# Reading a nanobody interface on a bacterial deaminase

The surface covered by this nanobody is one face of a helix, the loop that follows it and a neighbouring loop, with acidic and basic side chains set around a few very small residues. It belongs to a 2-iminobutanoate/2-iminopropanoate deaminase from Atribacterota, shown here as what may be one domain of the protein. Every structure and every statement about binding comes from prediction, not measurement.

Target: MDSIQVVVAGPKNVPYSGALYAGDFIYVSGQVPLDESKQVVGEDIETQTTFVLEKIETLLAKAGANLNHIVKTTVFLTDMKNFSKMNEAYGKKFKDIYPCRSCIEVGQLPAPVLIEIEAIAYFPKK

Starting nanobody: QVQLVESGGGLVQAGGSLRLSCAASGSISDVSYEGWYRQAPGKQRELVAAIFSSGSIDYADSVKGRFTLSRDNAKNTVYLQMNSLKPEDTAVYYCNVNTRRIYWGQGTQVTVSS

Numbering runs sequentially along each chain, without an antibody scheme. All mutations are in the nanobody, and each candidate is built on and compared with the current lead, initially the starting design.

## 1. Tyr33 and Phe52 to Val

Tyr33 in CDR1 rests on the target's Glu57, Ala61 and Asn66 and hydrogen-bonds to its Ala65 backbone. Phe52 in CDR2 covers the target's Glu57, Thr58 and Ala61. Can valine stand in for both?

Result: The predicted loss is large, and no reliable pose emerges. Valine probably cannot cover the helix as the rings do, though their separate roles are unresolved.

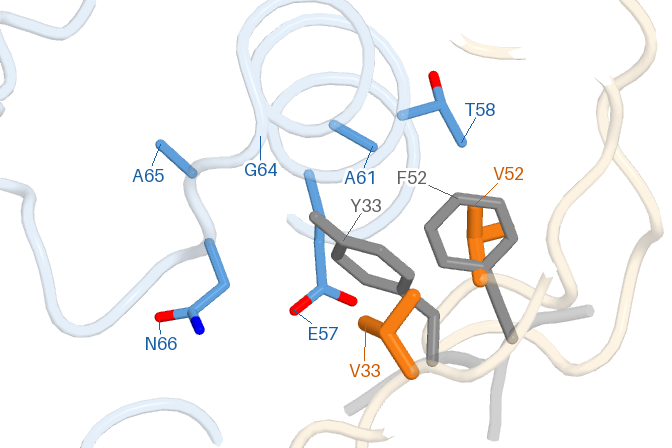
Tyr33 and Phe52 to Val, overlaid on the earlier pose near target Glu57, Thr58 and Ala61, with old side chains gray, new ones orange and target residues blue. Only one of the repeated predictions is pictured each time, with dashes for its possible hydrogen bonds; the discussion ignores those that don't recur across predictions.

## 2. Ser54 to Lys, Ile102 to Leu

Ser54 in CDR2 grazes the target's Glu54, while Ile102 in CDR3 brushes its Gly64, His69 and Phe123. What happens with lysine and leucine, respectively?

Result: The pair brings a large predicted loss, with an uncertain placement. Such light original contacts do not explain it.

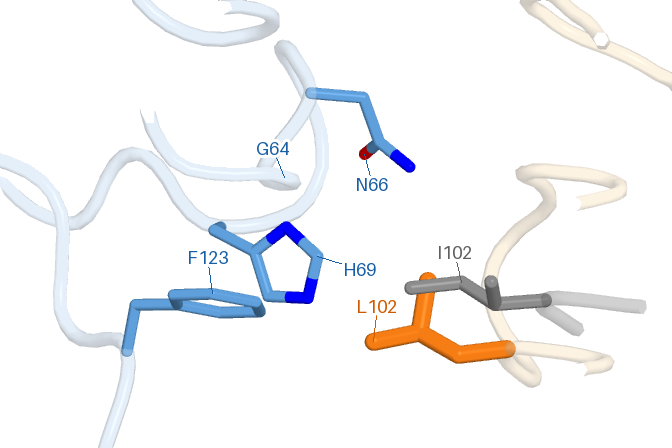
Ile102 to Leu, with target Gly64, His69 and Phe123.

## 3. Tyr59 to Asp

Tyr59 in CDR2 makes only glancing contact with the target's Lys62. Does aspartate suit this spot?

Result: This mutation alone causes a large predicted loss and leaves no dependable pose. The ring may support the nanobody's own structure, since it does little against the target.

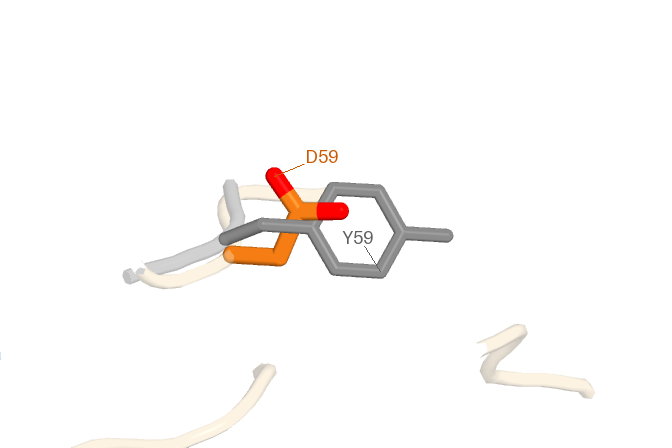
Tyr59 to Asp, with no target residue near enough to draw.

## 4. Tyr59 to Trp, Arg100 to Gln

Tyr59 skims the target's Lys62, and Arg100 in CDR3 lies against its Asp96 in a salt bridge. How do a larger ring at 59 and a neutral glutamine at 100 fare?

Result: A predicted loss follows, without a trustworthy pose. Glutamine cannot form the salt bridge and tryptophan may fit poorly, so either could contribute.

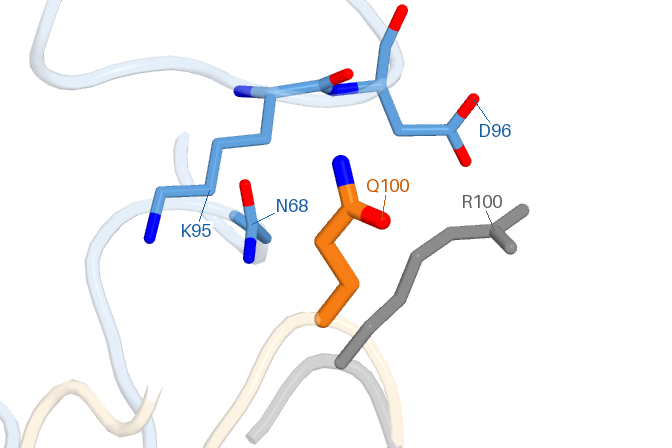
Arg100 to Gln, with target Asn68, Lys95 and Asp96.

## 5. Tyr33 to Arg, Ser54 to Leu

Tyr33 lies over the target's Glu57, Ala61 and Asn66, and Ser54 just reaches its Glu54. Will arginine at 33 and leucine at 54 serve near these acids?

Result: The model gives a large predicted loss and cannot settle on a pose. Any attraction to the target's Glu57 apparently fails to offset the lost ring or the bulkier residue at 54.

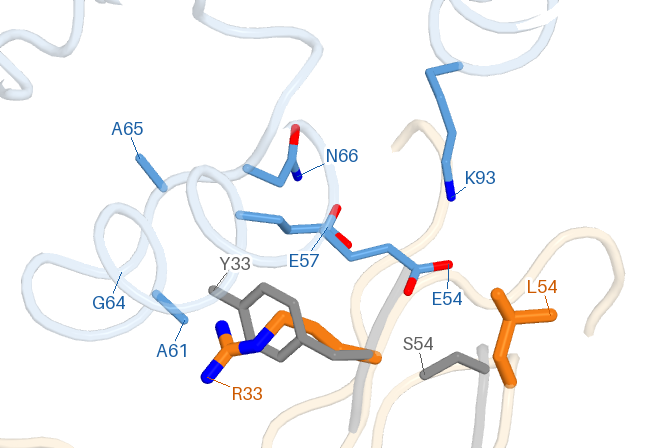
Tyr33 to Arg and Ser54 to Leu, overlaid on the earlier pose near target Glu54, Glu57 and Ala61.

## 6. Tyr33 to Pro, Ser54 to Ile

Tyr33 supplies packing and a hydrogen bond to the target's Ala65 backbone, while Ser54 sits at the edge of its Glu54. What do proline and isoleucine do in their places?

Result: Here the predicted loss is large and the binding position unclear. Proline lacks tyrosine's reach and may distort CDR1, but isoleucine could share the cost.

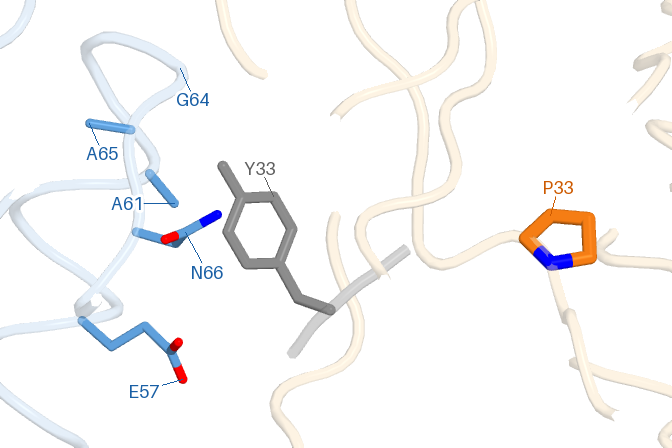
Tyr33 to Pro, overlaid on the earlier pose near target Glu57, Ala61 and Asn66.

## 7. Tyr33 and Phe52 to Trp

Both of these nanobody rings press on the target's Glu57 and Ala61. What if both become tryptophan?

Result: The candidate suffers a large predicted loss, with no convincing pose. Aromatic character is evidently not enough, and two larger rings may crowd the same stretch of helix.

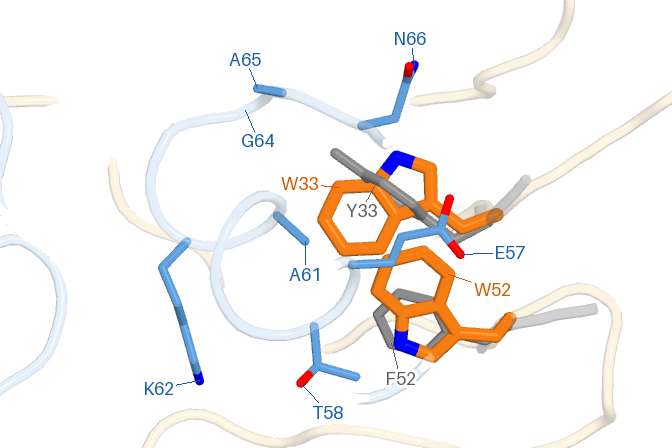
Tyr33 and Phe52 to Trp, overlaid on the earlier pose near target Glu57, Thr58 and Ala61.

## 8. Ser32 to Tyr, Arg100 to Asp

Ser32 in CDR1 lightly touches the target's Glu57 and Asn66, and Arg100 pairs with its Asp96. What comes of a ring at 32 and a reversed charge at 100?

Result: A large predicted gain makes this the current lead. Tyr32 packs against the target's Asn66, Asn68 and Lys95, and Asp100 hydrogen-bonds to its Asn68. The broader contact plausibly outweighs the lost salt bridge, although the credit cannot be divided.

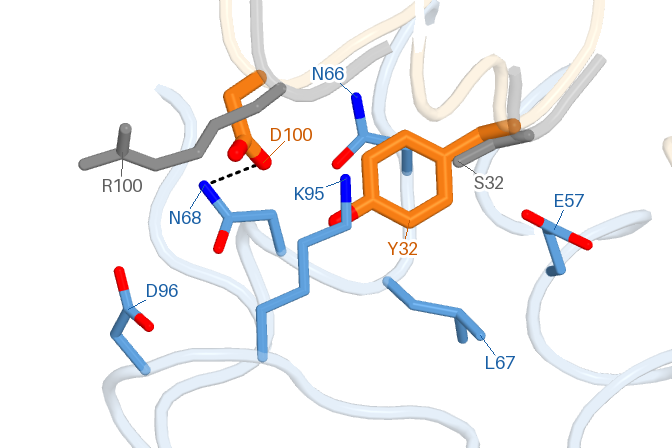
Ser32 to Tyr and Arg100 to Asp, with target Asn66, Asn68, Lys95 and Asp96.

## 9. Ser54 to Gly, Tyr59 to Asn

Ser54 and Tyr59 only brush the target's Glu54 and Lys62, respectively. Can glycine and asparagine take over?

Result: The outcome is a predicted loss. Gly54 has no persistent contact, while Asn59 still grazes the target's Lys62. So small a change at the interface suggests an effect on the shape of CDR2.

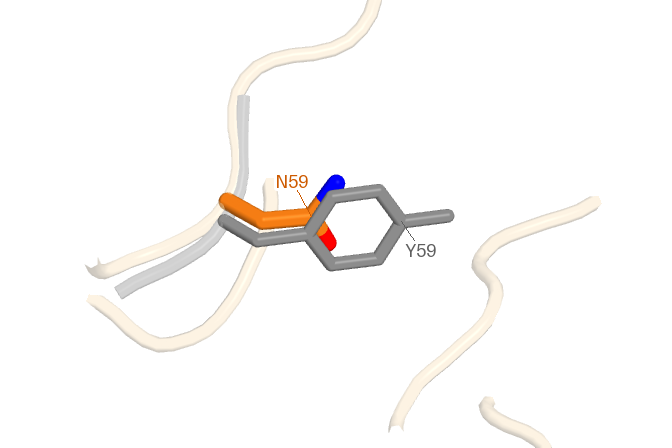
Tyr59 to Asn, with no target residue within drawing range.

## 10. Tyr32 to Ser, Asp100 to Lys

Tyr32 covers the target's Asn66, Asn68 and Lys95, and Asp100 bonds to its Asn68. How do serine at 32 and a positive lysine at 100 compare?

Result: They produce a predicted loss. Ser32 hardly reaches the target, Lys100 rests on the target's Asp96, and the nanobody's Asp30 loses its salt bridge to the target's Lys95. This near reversal of candidate 8 supports the value of that pair.

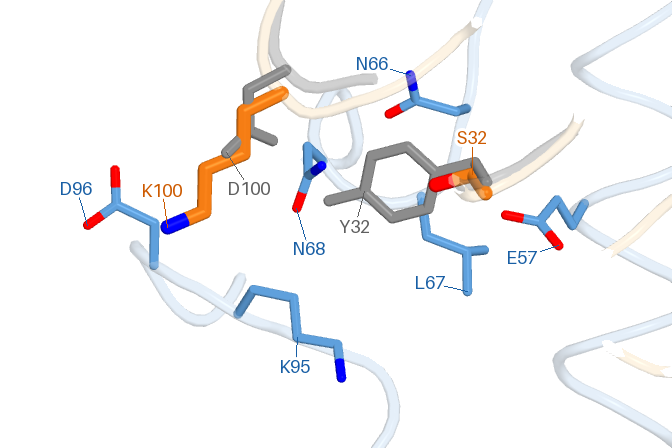
Tyr32 to Ser and Asp100 to Lys, with target Asn68, Lys95 and Asp96.

## 11. Tyr32 to Thr, Tyr59 to Ile

Tyr32 packs on the target's Asn66, Asn68 and Lys95, whereas Tyr59 skirts its Lys62. Do the branched side chains threonine and isoleucine fit?

Result: A large predicted loss comes with an unresolved pose. Threonine is probably too short to span the same residues, and replacing Tyr59 may add to the cost.

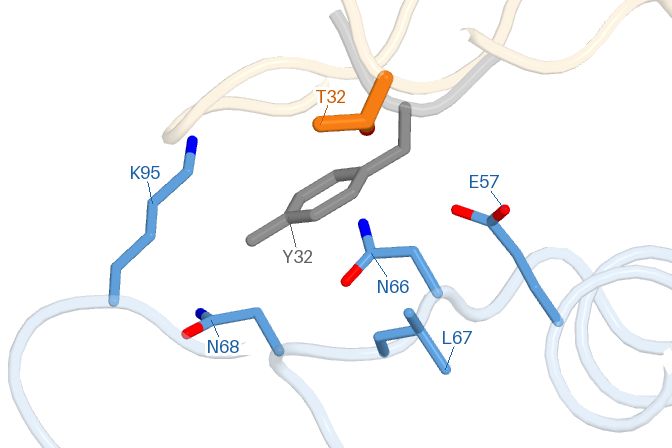
Tyr32 to Thr, overlaid on the earlier pose near target Asn66, Asn68 and Lys95.

## 12. Tyr33 to Phe, Ile102 to Ser

In the current lead, Tyr33 packs on the target's Ala61 and Asn66 and hydrogen-bonds to its Gly64 and Ala65 backbone. Ile102 leans on the target's Phe123. What follows from removing the hydroxyl at 33 and putting serine at 102?

Result: Predicted binding is essentially unchanged, and the current lead stays. Phe33 keeps contact with the target's Ala61, while Ser102 makes no lasting contact. The ring seems to matter more than its hydroxyl, and the packing at 102 looks dispensable here.

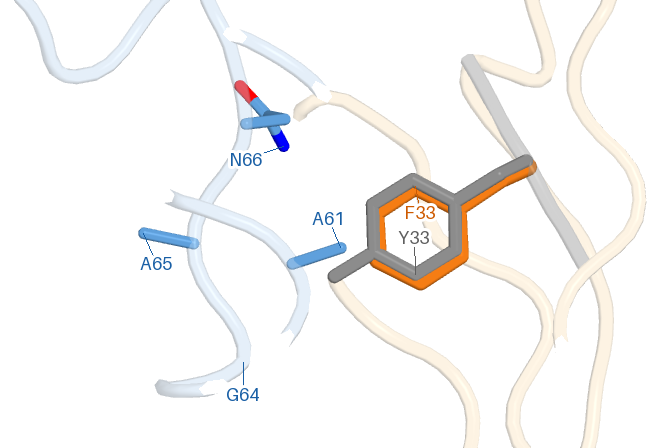
Tyr33 to Phe, with target Ala61, Gly64, Ala65 and Asn66.

## 13. Tyr32 to Asp, Tyr59 to Thr

Tyr32 lies against the target's Asn66, Asn68 and Lys95, and Tyr59 is just within reach of its Lys62. How do aspartate at 32 and threonine at 59 behave?

Result: The predicted loss is large. Asp32 forms a salt bridge with the target's Lys95, but the nanobody's Asp30 loses its own, and the new acid sits near the target's Glu57. Thr59 has no stable contact. Repulsion and the removal of both rings are plausible causes.

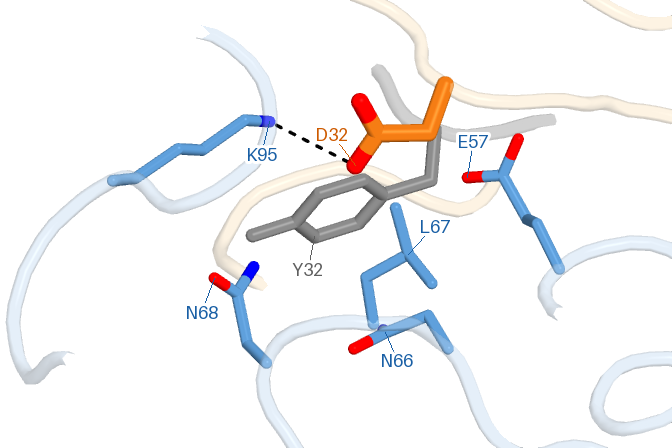
Tyr32 to Asp, with target Glu57, Asn66 and Lys95.

## 14. Asp30 and Tyr32 to Glu

Asp30 in CDR1 holds the target's Lys95 through packing, a salt bridge and a backbone hydrogen bond, and Tyr32 packs on that lysine too. Would glutamate work at both positions?

Result: This is a predicted loss. Glu30 keeps the packing and salt bridge but not the hydrogen bond, and Glu32 approaches the target's Glu57. The nanobody's Ile102 gains contact with the target's His69, while its Asn98 loses a bond to the target's Gly64 backbone. Trading a ring for an acid beside another acid probably hurts.

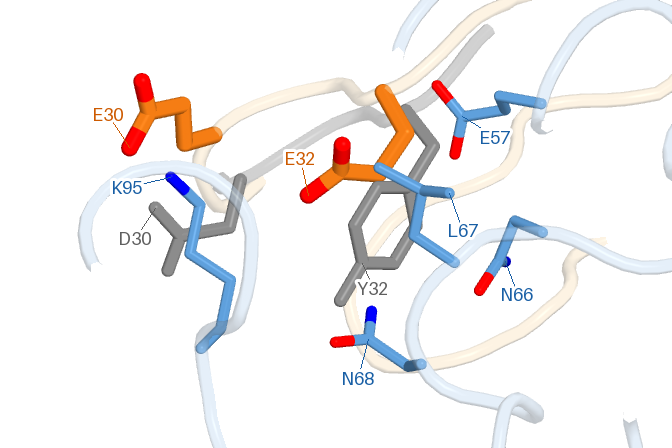
Asp30 and Tyr32 to Glu, with target Glu57, Asn66 and Lys95.

## 15. Asp58 to Tyr

Asp58 in CDR2 touches the target's Thr58 and forms a salt bridge with its Lys62. What does tyrosine make of this position?

Result: The mutation earns a predicted gain and is carried into the current lead. Tyr58 packs on the target's Thr58 and Lys62. A ring along the lysine's hydrocarbon stem may be worth more than an exposed salt bridge that competes with water.

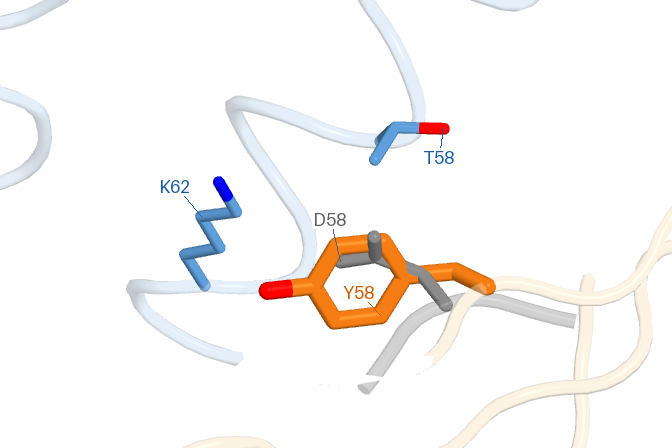
Asp58 to Tyr, with target Thr58 and Lys62.

## 16. Ser54 to Gly, Thr99 to Val

Ser54 now hydrogen-bonds to the target's Glu54, and Thr99 in CDR3 bonds through its backbone to the target's Asn66. What happens when glycine and valine remove both hydroxyls?

Result: A large predicted loss ensues. Gly54 loses contact, although Val99 preserves the backbone bond. The missing serine bond may matter, as may some role of threonine in shaping CDR3.

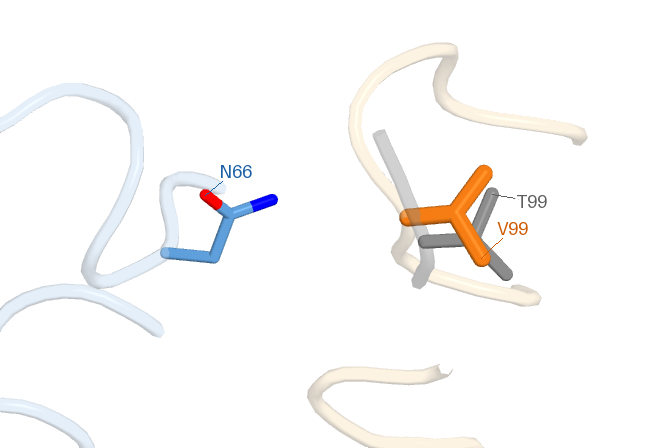
Thr99 to Val, with target Asn66.

## 17. Glu34 to Met, Arg101 to Asp

Neither Glu34 in CDR1 nor Arg101 in CDR3 has a consistent contact with the target. Do methionine at 34 and aspartate at 101 make a difference?

Result: They yield a predicted gain, and both join the current lead. Neither new residue makes steady contact, and the nanobody's Asn98 stops packing on the target's Asn66. The contacts do not explain the gain, which may be indirect.

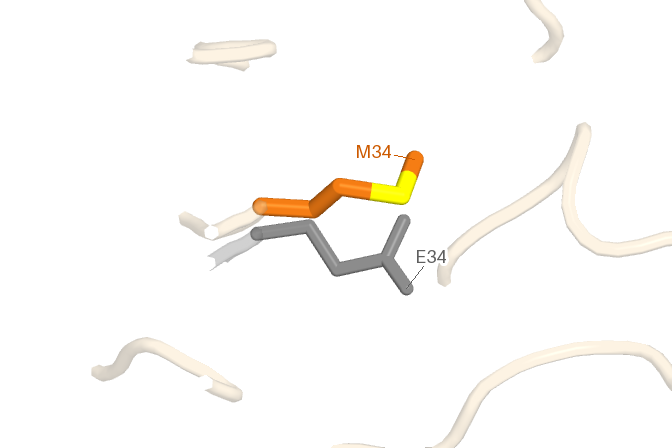
Glu34 to Met, with no target residue close enough to show.

## 18. Tyr33 to Phe, Thr99 to Gln

Tyr33 packs on the target's Ala61 and Asn66 and bonds to its Gly64 and Ala65 backbone, while Thr99 now only grazes its Asn66. How does phenylalanine at 33 combine with glutamine at 99?

Result: The combination gives a large predicted loss. Phe33 packs on the target's Glu57 and Ala61, and the backbone of Gln99 bonds to its Asn68. The nanobody's Tyr32 loses a hydrogen bond to that same asparagine, while its Asn98 packs on the target's Asn66 again. Because Phe33 was tolerated in candidate 12, suspicion falls on Gln99, though the surrounding sequence differs.

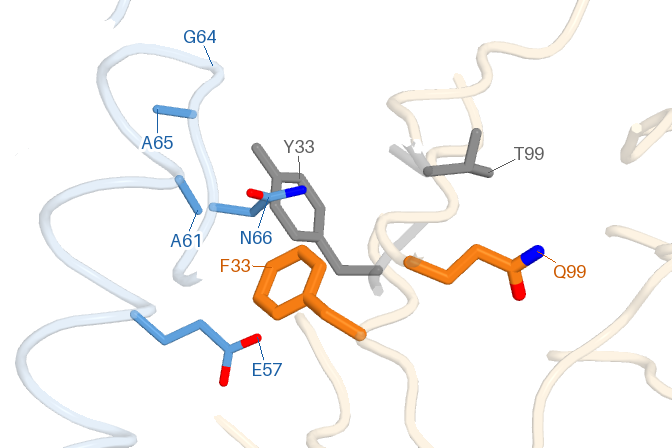
Tyr33 to Phe and Thr99 to Gln, with target Glu57, Ala61 and Asn66.

## The design that results

Candidate 17 is the best overall, with a large predicted gain over the start and a confidently modelled interface. It carries Ser32 to Tyr, Glu34 to Met, Asp58 to Tyr, Arg100 to Asp and Arg101 to Asp.

Final nanobody: QVQLVESGGGLVQAGGSLRLSCAASGSISDVYYMGWYRQAPGKQRELVAAIFSSGSIYYADSVKGRFTLSRDNAKNTVYLQMNSLKPEDTAVYYCNVNTDDIYWGQGTQVTVSS

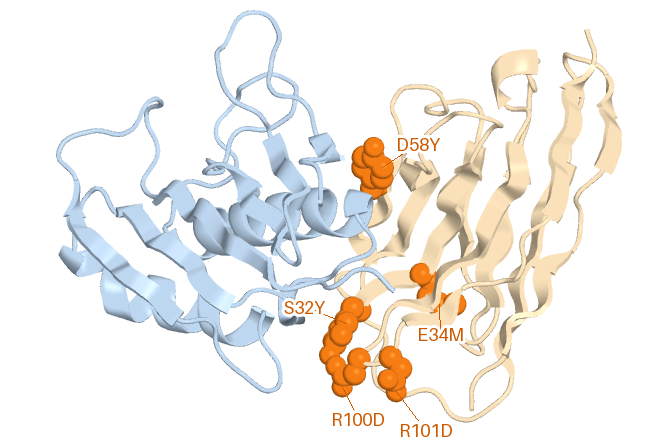
The final complex, with the target pale blue, the nanobody pale orange and side chains that differ from the start as orange spheres.

## What this target wants

The predictions favor aromatic cover along the helix. The nanobody's Tyr33, Phe52 and Tyr58, joined by framework Tyr37 and Leu47, lie across the target from Glu57 to Asn66, with Ala61 at the centre. At position 33, tyrosine or, in one setting, phenylalanine serves.

Beyond the helix, they favor tyrosine at nanobody position 32, against the target's Asn66, Asn68 and Lys95, together with aspartate at 100. In the final model that aspartate pairs with the target's Lys95, despite lying near its Asp96. The nanobody's Asn98 hydrogen-bonds to the target's Gly64 backbone and Asn66, and its framework Lys64 pairs with the target's Glu36. Met34 and Asp101 are favored as a pair, for reasons the interface does not reveal.

The predictions disfavor small or acidic residues at nanobody position 32, non-aromatic residues at 33, and shrinking or enlarging 33 and 52 together. They also favor leaving the nanobody's Ser54, Tyr59 and Thr99 alone. Every candidate that altered one of them shows a predicted loss, although only Tyr59 was changed on its own.